The target was bacterial ribosome-binding factor A.

Target sequence: MSKRSEKIAETIHETVSSLLSRGLNDPRIGFVTIIAVELNEDLTLAKIFYTVIGDDNVKKNTDAGLNSAKGHIRKELGRVLTMRHIPEILFKFDKSQEYGNRIDSILREIGTVRDGDDTENNH

Starting binder sequence: GEEEKREIARATAEINEYFKIIESGPMSKNEELSFKALQKGLKESKDDLGLVLFILDNAEQLANRVAREAAAQ

Backbone model:
């Protein structure tokens, strides 16, 4: 990735993170953390890697909400980026994110705990 | 080191301020579960700066959402 594309990717990362922090007024979108942005060499596509804590329904709803918000996000990127053409954006869930997985593990323990919460589900 | 421990302490203080905001507002069931998971995650963080910063980001987002929902009532 070139130094120019790295700088643009950093700007995208900051802008999208700020938009998500302020809220996109879409209740489908969970609590998203932007992990990385990868911009292709010709600057036509930005892959935005994210994680979100929650069960499969939260993850599915978040994906739908983020895809629905792409137009709004690109419009806001147009206000910040001094580019002739704003790259297309593609949200990619990063299921390998260590910290998200640790919080998800805790969430499953709390949200599915019944009697005998000291068991590890091996019994 | 010393600088990492100072950053953890600073981040933890910010997280606790967000937790106060979250506790003061209405929450959905999913928001309540997320809040409890973040609290437990912070308690179990064992000076892992990366985990603490991840919790801070999520605590901020939850606090903002709870505050917006309270204002919309």
């Amino acid at each position: 990735m070139s130094k120019r594309s790295e700088k643009i990717a950093e700007t995208i990362h900051e802008t999208v993170s700020s938009l998500l922090s302020r809220g996109l007024n879409d209740p489908r979108i969970g609590f998203v953390t932007i992990i990385a942005v990868e911009l292709n060499e010709d600057l036509t596509l930005a892959k935005i890697f994210y994680t979100v804590i929650g069960d499969d329904n939260v993850k599915k709803n978040t994906d739908a909400g983020l895809n629905s918000a792409k137009g709004h996000i690109r419009k806001e990127l147009g206000r910040v980026l001094t580019m002739r053409h704003i790259p297309e954006i593609l949200f990619k869930f990063d299921k390998s994110q260590e910290y998200g997985n640790r919080i998800d593990s805790i969430l499953r323990e709390i949200g599915t705990v019944r009697d005998g919460d000291d068991t590890e589900n091996n019994h | 080191g010393e600088e990492e421990k100072r950053e953890i302490a600073r981040a933890t203080a910010e997280i606790n301020e967000y937790f106060k905001i979250i506790e003061s507002g209405p929450m959905s069931k999913n928001e309540e579960l997320s809040f409890k998971a973040l609290q437990k995650g912070l308690k179990e963080s064992k000076d892992d700066l990366g985990l603490v910063l991840f919790i801070l980001d999520n605590a901020e987002q939850l606090a903002n959402r709870v505050a917006r929902e309270a204002a919309a009532q």

Every structure and every binding outcome below was computed; nothing was measured in the laboratory.

The first mutant carried Ile55Lys and Gln61Trp, both in the binder's third helix. Ile55 had packed against the target's Ile103, while Gln61 lay on the target's Phe31 and its side chain hydrogen-bonded to the backbone of Val32. Together the mutations were expected to weaken binding greatly, and the parent sequence stayed as it was. No reliable pose came with the mutant. Lysine probably put a charge where a nonpolar side chain had met Ile103, though the two effects can't be separated.

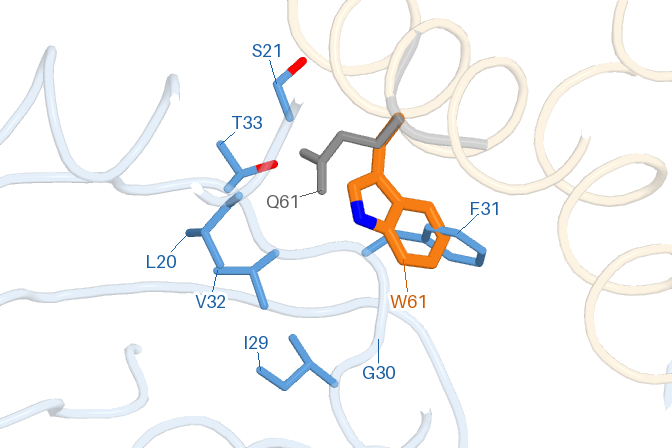
Gln61Trp modelled onto the earlier pose, with the old side chain in gray, the new one in orange and target residues including Phe31 and Val32 in blue. In every panel, a dashed line is a polar contact in that particular model; some don't hold up in repeat predictions, and the text doesn't count them.

The next mutant had one mutation, Leu51Tyr, at the start of helix 3. Leu51 had packed against Tyr99, Arg102 and Ile103 of the target. The binder bearing Leu51Tyr was predicted to stick to the target worse than the parent sequence, which was kept. The new contacts couldn't be modelled with confidence. Tyrosine is bulkier than leucine and has a polar end, which may not have suited this spot with its neighbors unchanged.

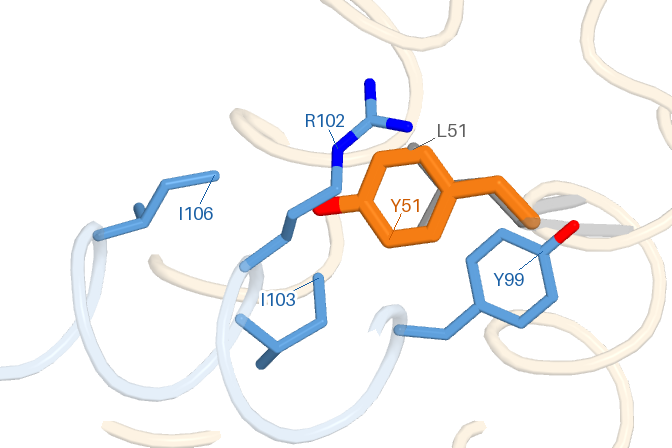
Leu51Tyr modelled onto the earlier pose, near target residues Tyr99, Arg102, Ile103 and Ile106.

Asp48Lys and Ile55Val came next. Asp48, in the loop before helix 3, had touched and hydrogen-bonded to the target's Tyr99, but sat near the like charge of Glu98. Ile55 was again the residue against Ile103. The binder was altered by both mutations, and its modelled grip on the target was thereby loosened badly. The parent sequence did not change. With no dependable pose, the cause stayed open: lysine should have eased the repulsion from Glu98, so that charge alone doesn't account for the loss.

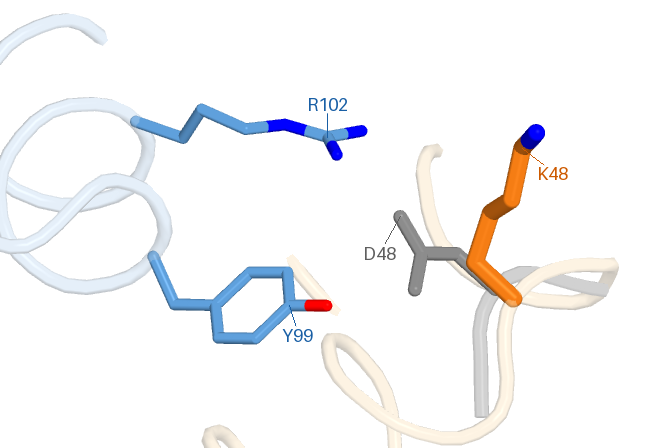
Asp48Lys modelled onto the earlier pose, near target residues Tyr99 and Arg102.

Glu31Arg and Leu62Ala followed. The binder's Glu31, in helix 2, made only slight contact with the target's Phe31, whereas Leu62, in helix 3, packed firmly against that same phenylalanine. Should the binder carry both, its predicted affinity would fall, so neither was kept. The pose was uncertain. Alanine's smaller side chain probably gave up nonpolar contact with Phe31, but the share due to Glu31Arg is unknown.

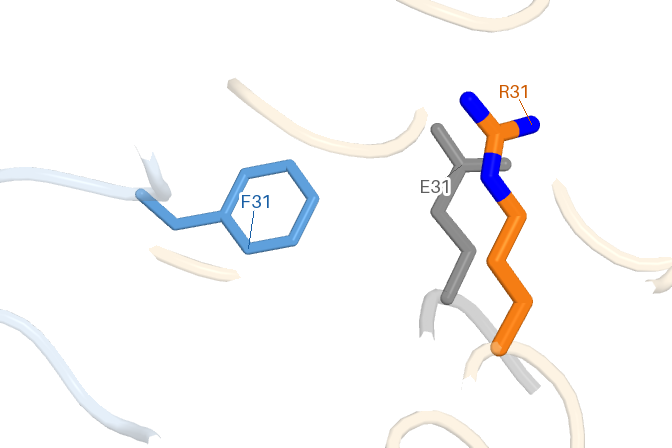
Glu31Arg modelled onto the earlier pose, near the target's Phe31.

Then Thr12Leu was paired with Lys40Glu. Thr12, in helix 1, had no steady contact with the target. Lys40, in helix 2, lay against Ile106 and formed a salt bridge with the target's Glu109. Once both mutations were in the sequence, computed affinity was far lower, and the parent sequence stood. No pose could be trusted, but Lys40Glu would have set a negative charge near Glu109 in place of a positive one, a likely part of the loss.

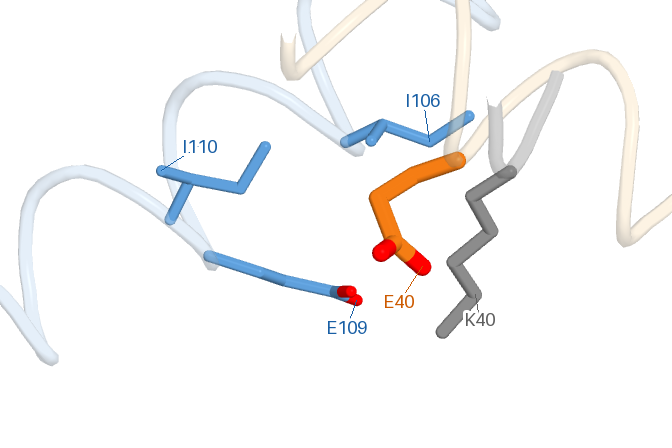
Lys40Glu near target residues Ile106, Glu109 and Ile110.

Three mutations came together in the next mutant: Lys36Tyr, Ser45Phe and Gln61Ile. Lys36, in helix 2, only grazed the target's Ile110, and Ser45, in a loop, had no steady contact. Gln61 still held Phe31 and the backbone of Val32. The trio was expected to weaken binding greatly and was dropped. Its contacts were not resolved. Isoleucine's side chain can't hydrogen-bond, so the link to Val32 was presumably lost, whatever the other two did.

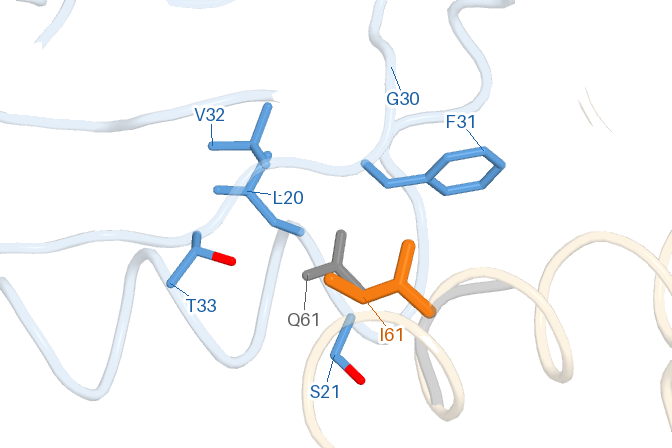
Gln61Ile modelled onto the earlier pose, near target residues including Phe31, Val32 and Thr33.

Lys36Asp and Ala37Ile were tried next, side by side in helix 2. Lys36 again offered only its light touch on Ile110, while Ala37 packed against Ile106 and Leu107 of the target. The binder bearing both was predicted to stick to the target far worse than the parent sequence, which went forward unaltered. The model settled on no clear pose. Isoleucine may have been too large for a place that held alanine, though the charge reversal at position 36 could also have contributed.

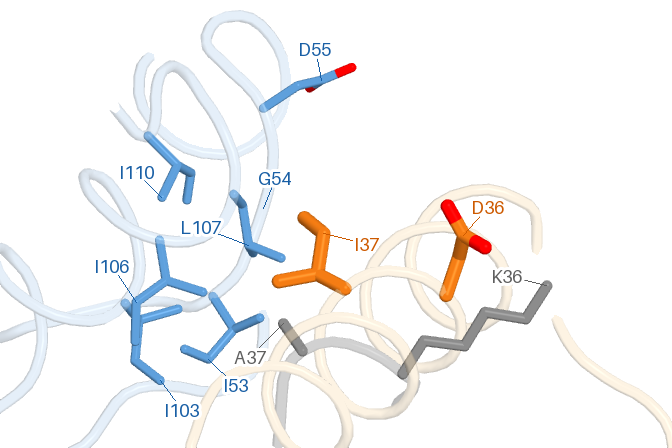
Lys36Asp and Ala37Ile near target residues including Ile106, Leu107 and Ile110.

Glu44Ile and Phe54Tyr formed the next mutant. Glu44, near the end of helix 2, lightly touched the target's Arg102 and Ile106. Phe54, in helix 3, had the broadest contacts of any binder residue, with Thr33, Thr51, Ile53, Tyr99, Gly100 and Ile103. The binder was altered by both, and its computed grip was thereby loosened severely; the parent sequence was retained. The pose was unclear. Phe54Tyr adds a polar hydroxyl to a largely nonpolar contact, which may have cost binding.

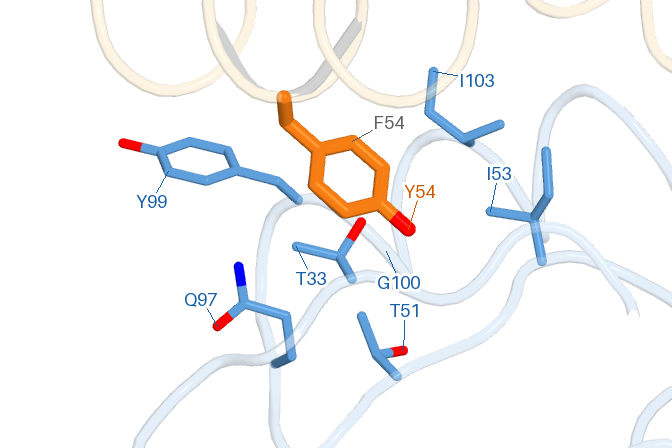
Phe54Tyr modelled onto the earlier pose, near target residues including Thr33, Ile53, Tyr99 and Ile103.

Ser34Tyr was tested alone. Ser34, in helix 2, had packed against the target's Phe31. Should the binder carry this mutation, its affinity was predicted to fall, and serine remained. Although the new contacts were not settled, the single change points to tyrosine itself, probably because it is much larger than serine.

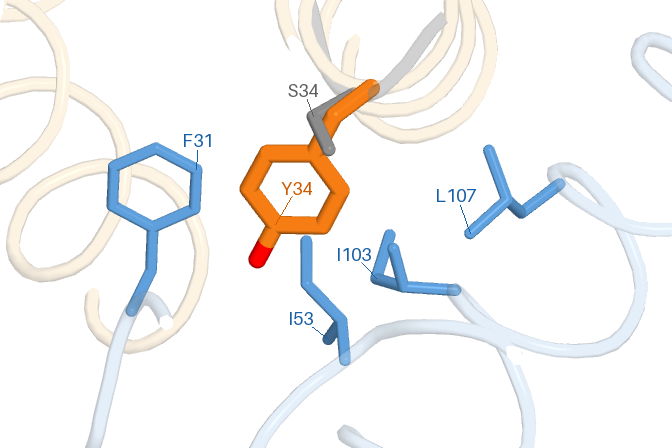
Ser34Tyr modelled onto the earlier pose, near target residues Phe31, Ile53, Ile103 and Leu107.

Asn30Glu, Lys40Met and Leu51Trp came as a set. Asn30, in helix 2, had no steady contact with the target; Lys40 had its salt bridge to Glu109, and Leu51 its packing on Tyr99, Arg102 and Ile103. With all three in the sequence, computed affinity was lower, and none was carried forward. The binding pose was doubtful. Methionine has no charge to pair with Glu109, but the loss can't be pinned on any one mutation.

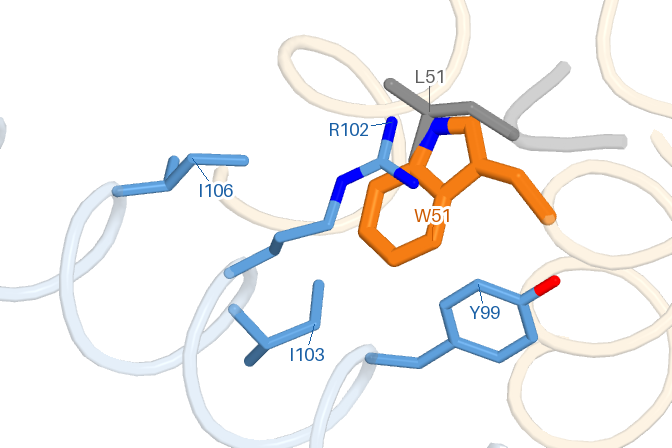
Leu51Trp near target residues Tyr99, Arg102, Ile103 and Ile106.

Next came Gly50Lys, Leu51Tyr and Asp57Asn, all in helix 3. Gly50 had brushed the target's Tyr99, Leu51 had packed as before, and Asp57 had hydrogen-bonded to Thr33. The three were expected to improve binding, and all entered the parent sequence. Lys50 now packed on Tyr99, and Tyr51 kept all of Leu51's partners. Asn57 kept its bond to Thr33 and gained a side-chain hydrogen bond to the backbone of Val32. Ile55 lost its packing on Ile103, and Arg65 a bond to the backbone of Gly30. Since Leu51Tyr alone had done poorly, its companions probably mattered.

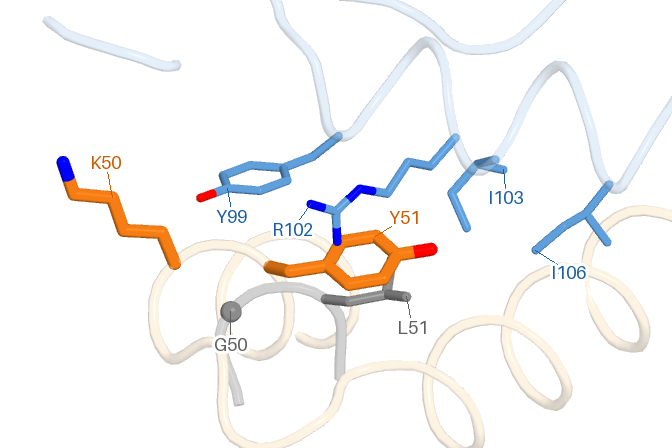
Gly50Lys and Leu51Tyr near target residues Tyr99, Arg102, Ile103 and Ile106.

Leu33Tyr and Lys40Arg were then made in helix 2. Leu33 packed against the target's Ile110, and Lys40 held Ile106 and Glu109. The binder bearing both was predicted to stick to the target far worse than the parent sequence, so both were discarded. No firm pose emerged. Arginine keeps the positive charge, so loss of charge can't be the reason; Leu33Tyr, with its added bulk and polarity, may have been at fault.

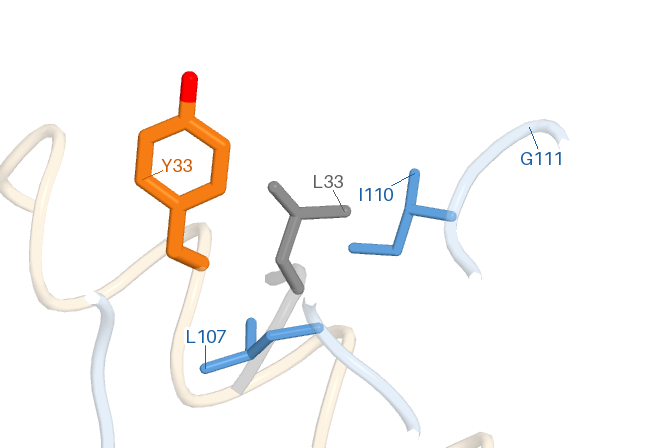
Leu33Tyr near target residues Leu107, Ile110 and Gly111.

Glu60Lys was a lone mutation in helix 3, where Glu60 made slight contact with the target's Ser21. The binder was altered by this charge reversal, and its modelled grip was thereby tightened. Lys60 joined the parent sequence. It touched Ser21 just as lightly as glutamate had, so the contacts don't explain the gain.

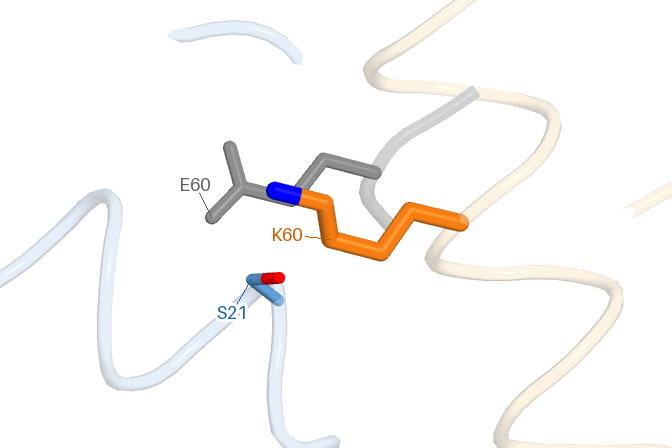
Glu60Lys near the target's Ser21.

Ser34Tyr returned alongside Phe54Ile and Leu62Tyr. By now Ser34 only skimmed Phe31, Ile53 and Leu107 of the target; Phe54 kept its broad contacts, and Leu62 packed on Phe31. Should the binder carry all three, its predicted affinity would fall steeply, and the parent sequence was left alone. The pose was not dependable. Phe54Ile removes an aromatic ring from the center of the interface, a plausible cost, but not one that can be separated from the rest.

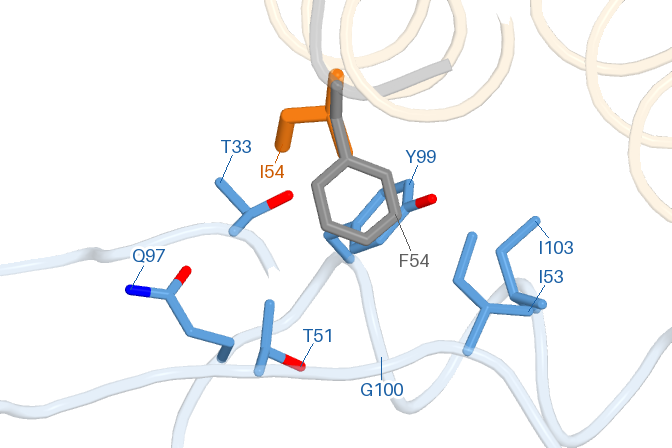
Phe54Ile near target residues including Thr33, Ile53, Tyr99 and Ile103.

Lys50Gly and Tyr51Leu restored two starting residues while leaving Asn57 in place. Lys50 had packed on Tyr99, and Tyr51 on Tyr99, Arg102 and Ile103. Once both reversions were in the sequence, computed affinity was far lower, so Lys50 and Tyr51 stayed. Gly50 merely brushed Tyr99, and Leu51 lost Ile103, even as Ser34 regained Phe31 and Ile55 regained Ile103. The lysine and tyrosine evidently mattered as a pair, probably through their larger contact surface.

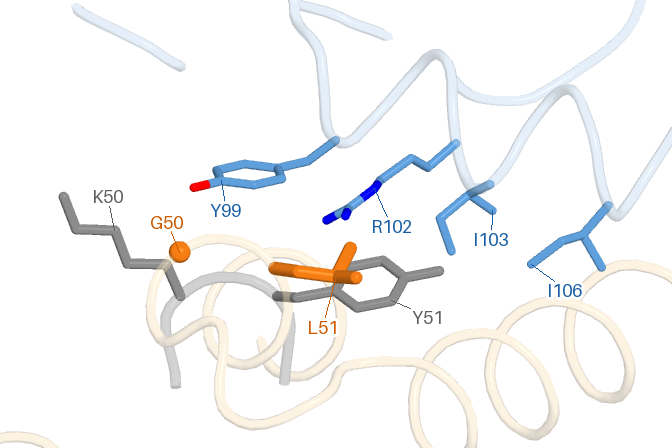
Lys50Gly and Tyr51Leu near target residues Tyr99, Arg102, Ile103 and Ile106.

Ala37Tyr was tried alone, replacing the alanine that packed against Ile106 and Leu107. It was expected to weaken binding greatly, and alanine was kept. The new pose was unreliable, but size is the likely problem, in keeping with the earlier mutant that held isoleucine here.

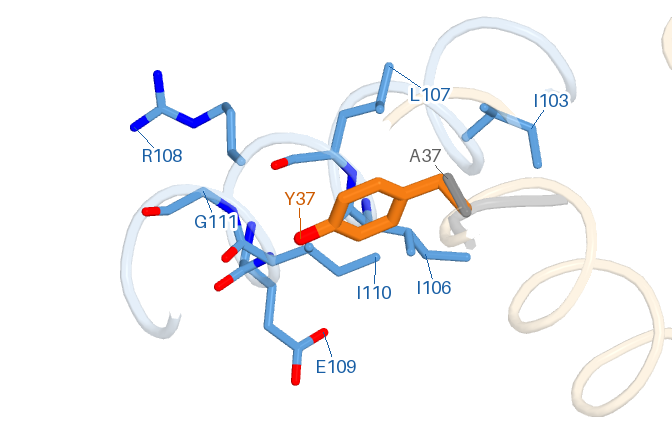
Ala37Tyr modelled onto the earlier pose, near target residues including Ile106, Leu107 and Ile110.

Asn58Val and Leu62Ile followed, both in helix 3. Asn58 had lightly touched Phe31, Thr33 and Ile53 of the target, and Leu62 had packed on Phe31. The binder bearing both was predicted to stick to the target far better than the parent sequence, and both were adopted. Val58 now packed on Phe31, and Ile62 still did. Ser34 also reached Phe31, Leu38 met Ile103, and Arg65 recovered its bond to the backbone of Gly30. A nonpolar residue at 58 probably suited Phe31 better than a polar one.

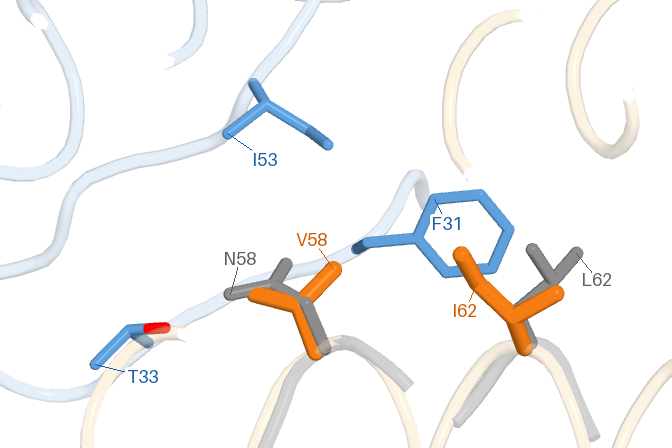
Asn58Val and Leu62Ile near target residues Phe31, Thr33 and Ile53.

Gly41Ala, Ile62Leu and Ala67Lys made up another mutant. Gly41, in helix 2, grazed Ile103 and Ile106; Ile62 packed on Phe31; Ala67 had no steady contact. The binder was altered by all three, yet its computed grip was kept about as it was, and the parent sequence was not replaced. Ala41 and Leu62 matched the contacts of the residues they replaced, and Lys67 made none. The packing of Ser34 on Phe31 and of Leu38 on Ile103 was lost, as was Arg65's bond to Gly30. Why this cost so little is not clear from the contacts.

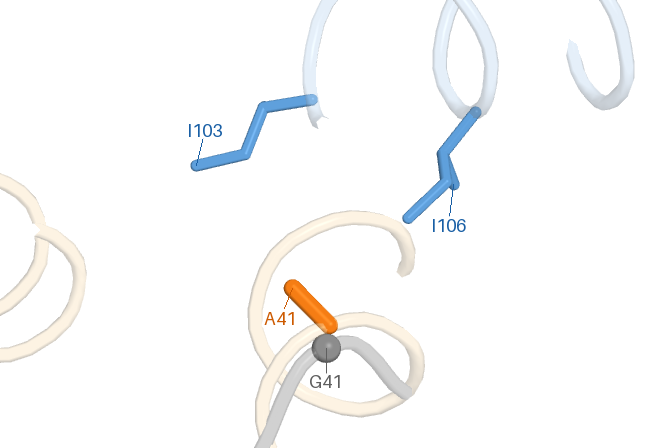
Gly41Ala near target residues Ile103 and Ile106.

The best design overall was the parent sequence with Lys50, Tyr51, Asn57, Val58, Lys60 and Ile62, predicted to bind far better than the starting binder.

Final binder sequence: GEEEKREIARATAEINEYFKIIESGPMSKNEELSFKALQKGLKESKDDLKYVLFILNVAKQIANRVAREAAAQ

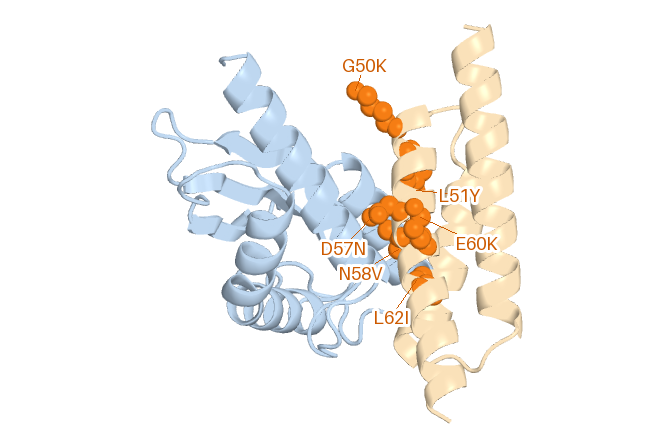
The whole final complex, with the target in pale blue, the binder in pale orange and the side chains that differ from the start as orange spheres.

For this target, the predictions favor a nonpolar surface with a few well-placed polar groups. Around the target's Phe31, they favor a small residue at 34, valine at 58, and leucine or isoleucine at 62. Gln61 and Arg65 add hydrogen bonds to the target's backbone there, and both replacements tried at 61 did badly, though always in company. Phe54 is best left as phenylalanine, with the same caution. Facing Tyr99, Arg102 and Ile103, lysine at 50 and tyrosine at 51 are favored together; tyrosine alone was not enough in the starting binder. Asn57 fits alongside them, but its own effect was never isolated.

Against Ile106 and Leu107, position 37 calls for something as small as alanine. Lys40 reaches both Ile106 and Glu109, and no mutant that replaced it improved, although each carried other mutations. Lysine is favored over glutamate at 60, for reasons the contacts don't show. The things to avoid are bulky side chains at 34 and 37 and, less certainly, a negative charge facing Glu109 or a charged residue at 55.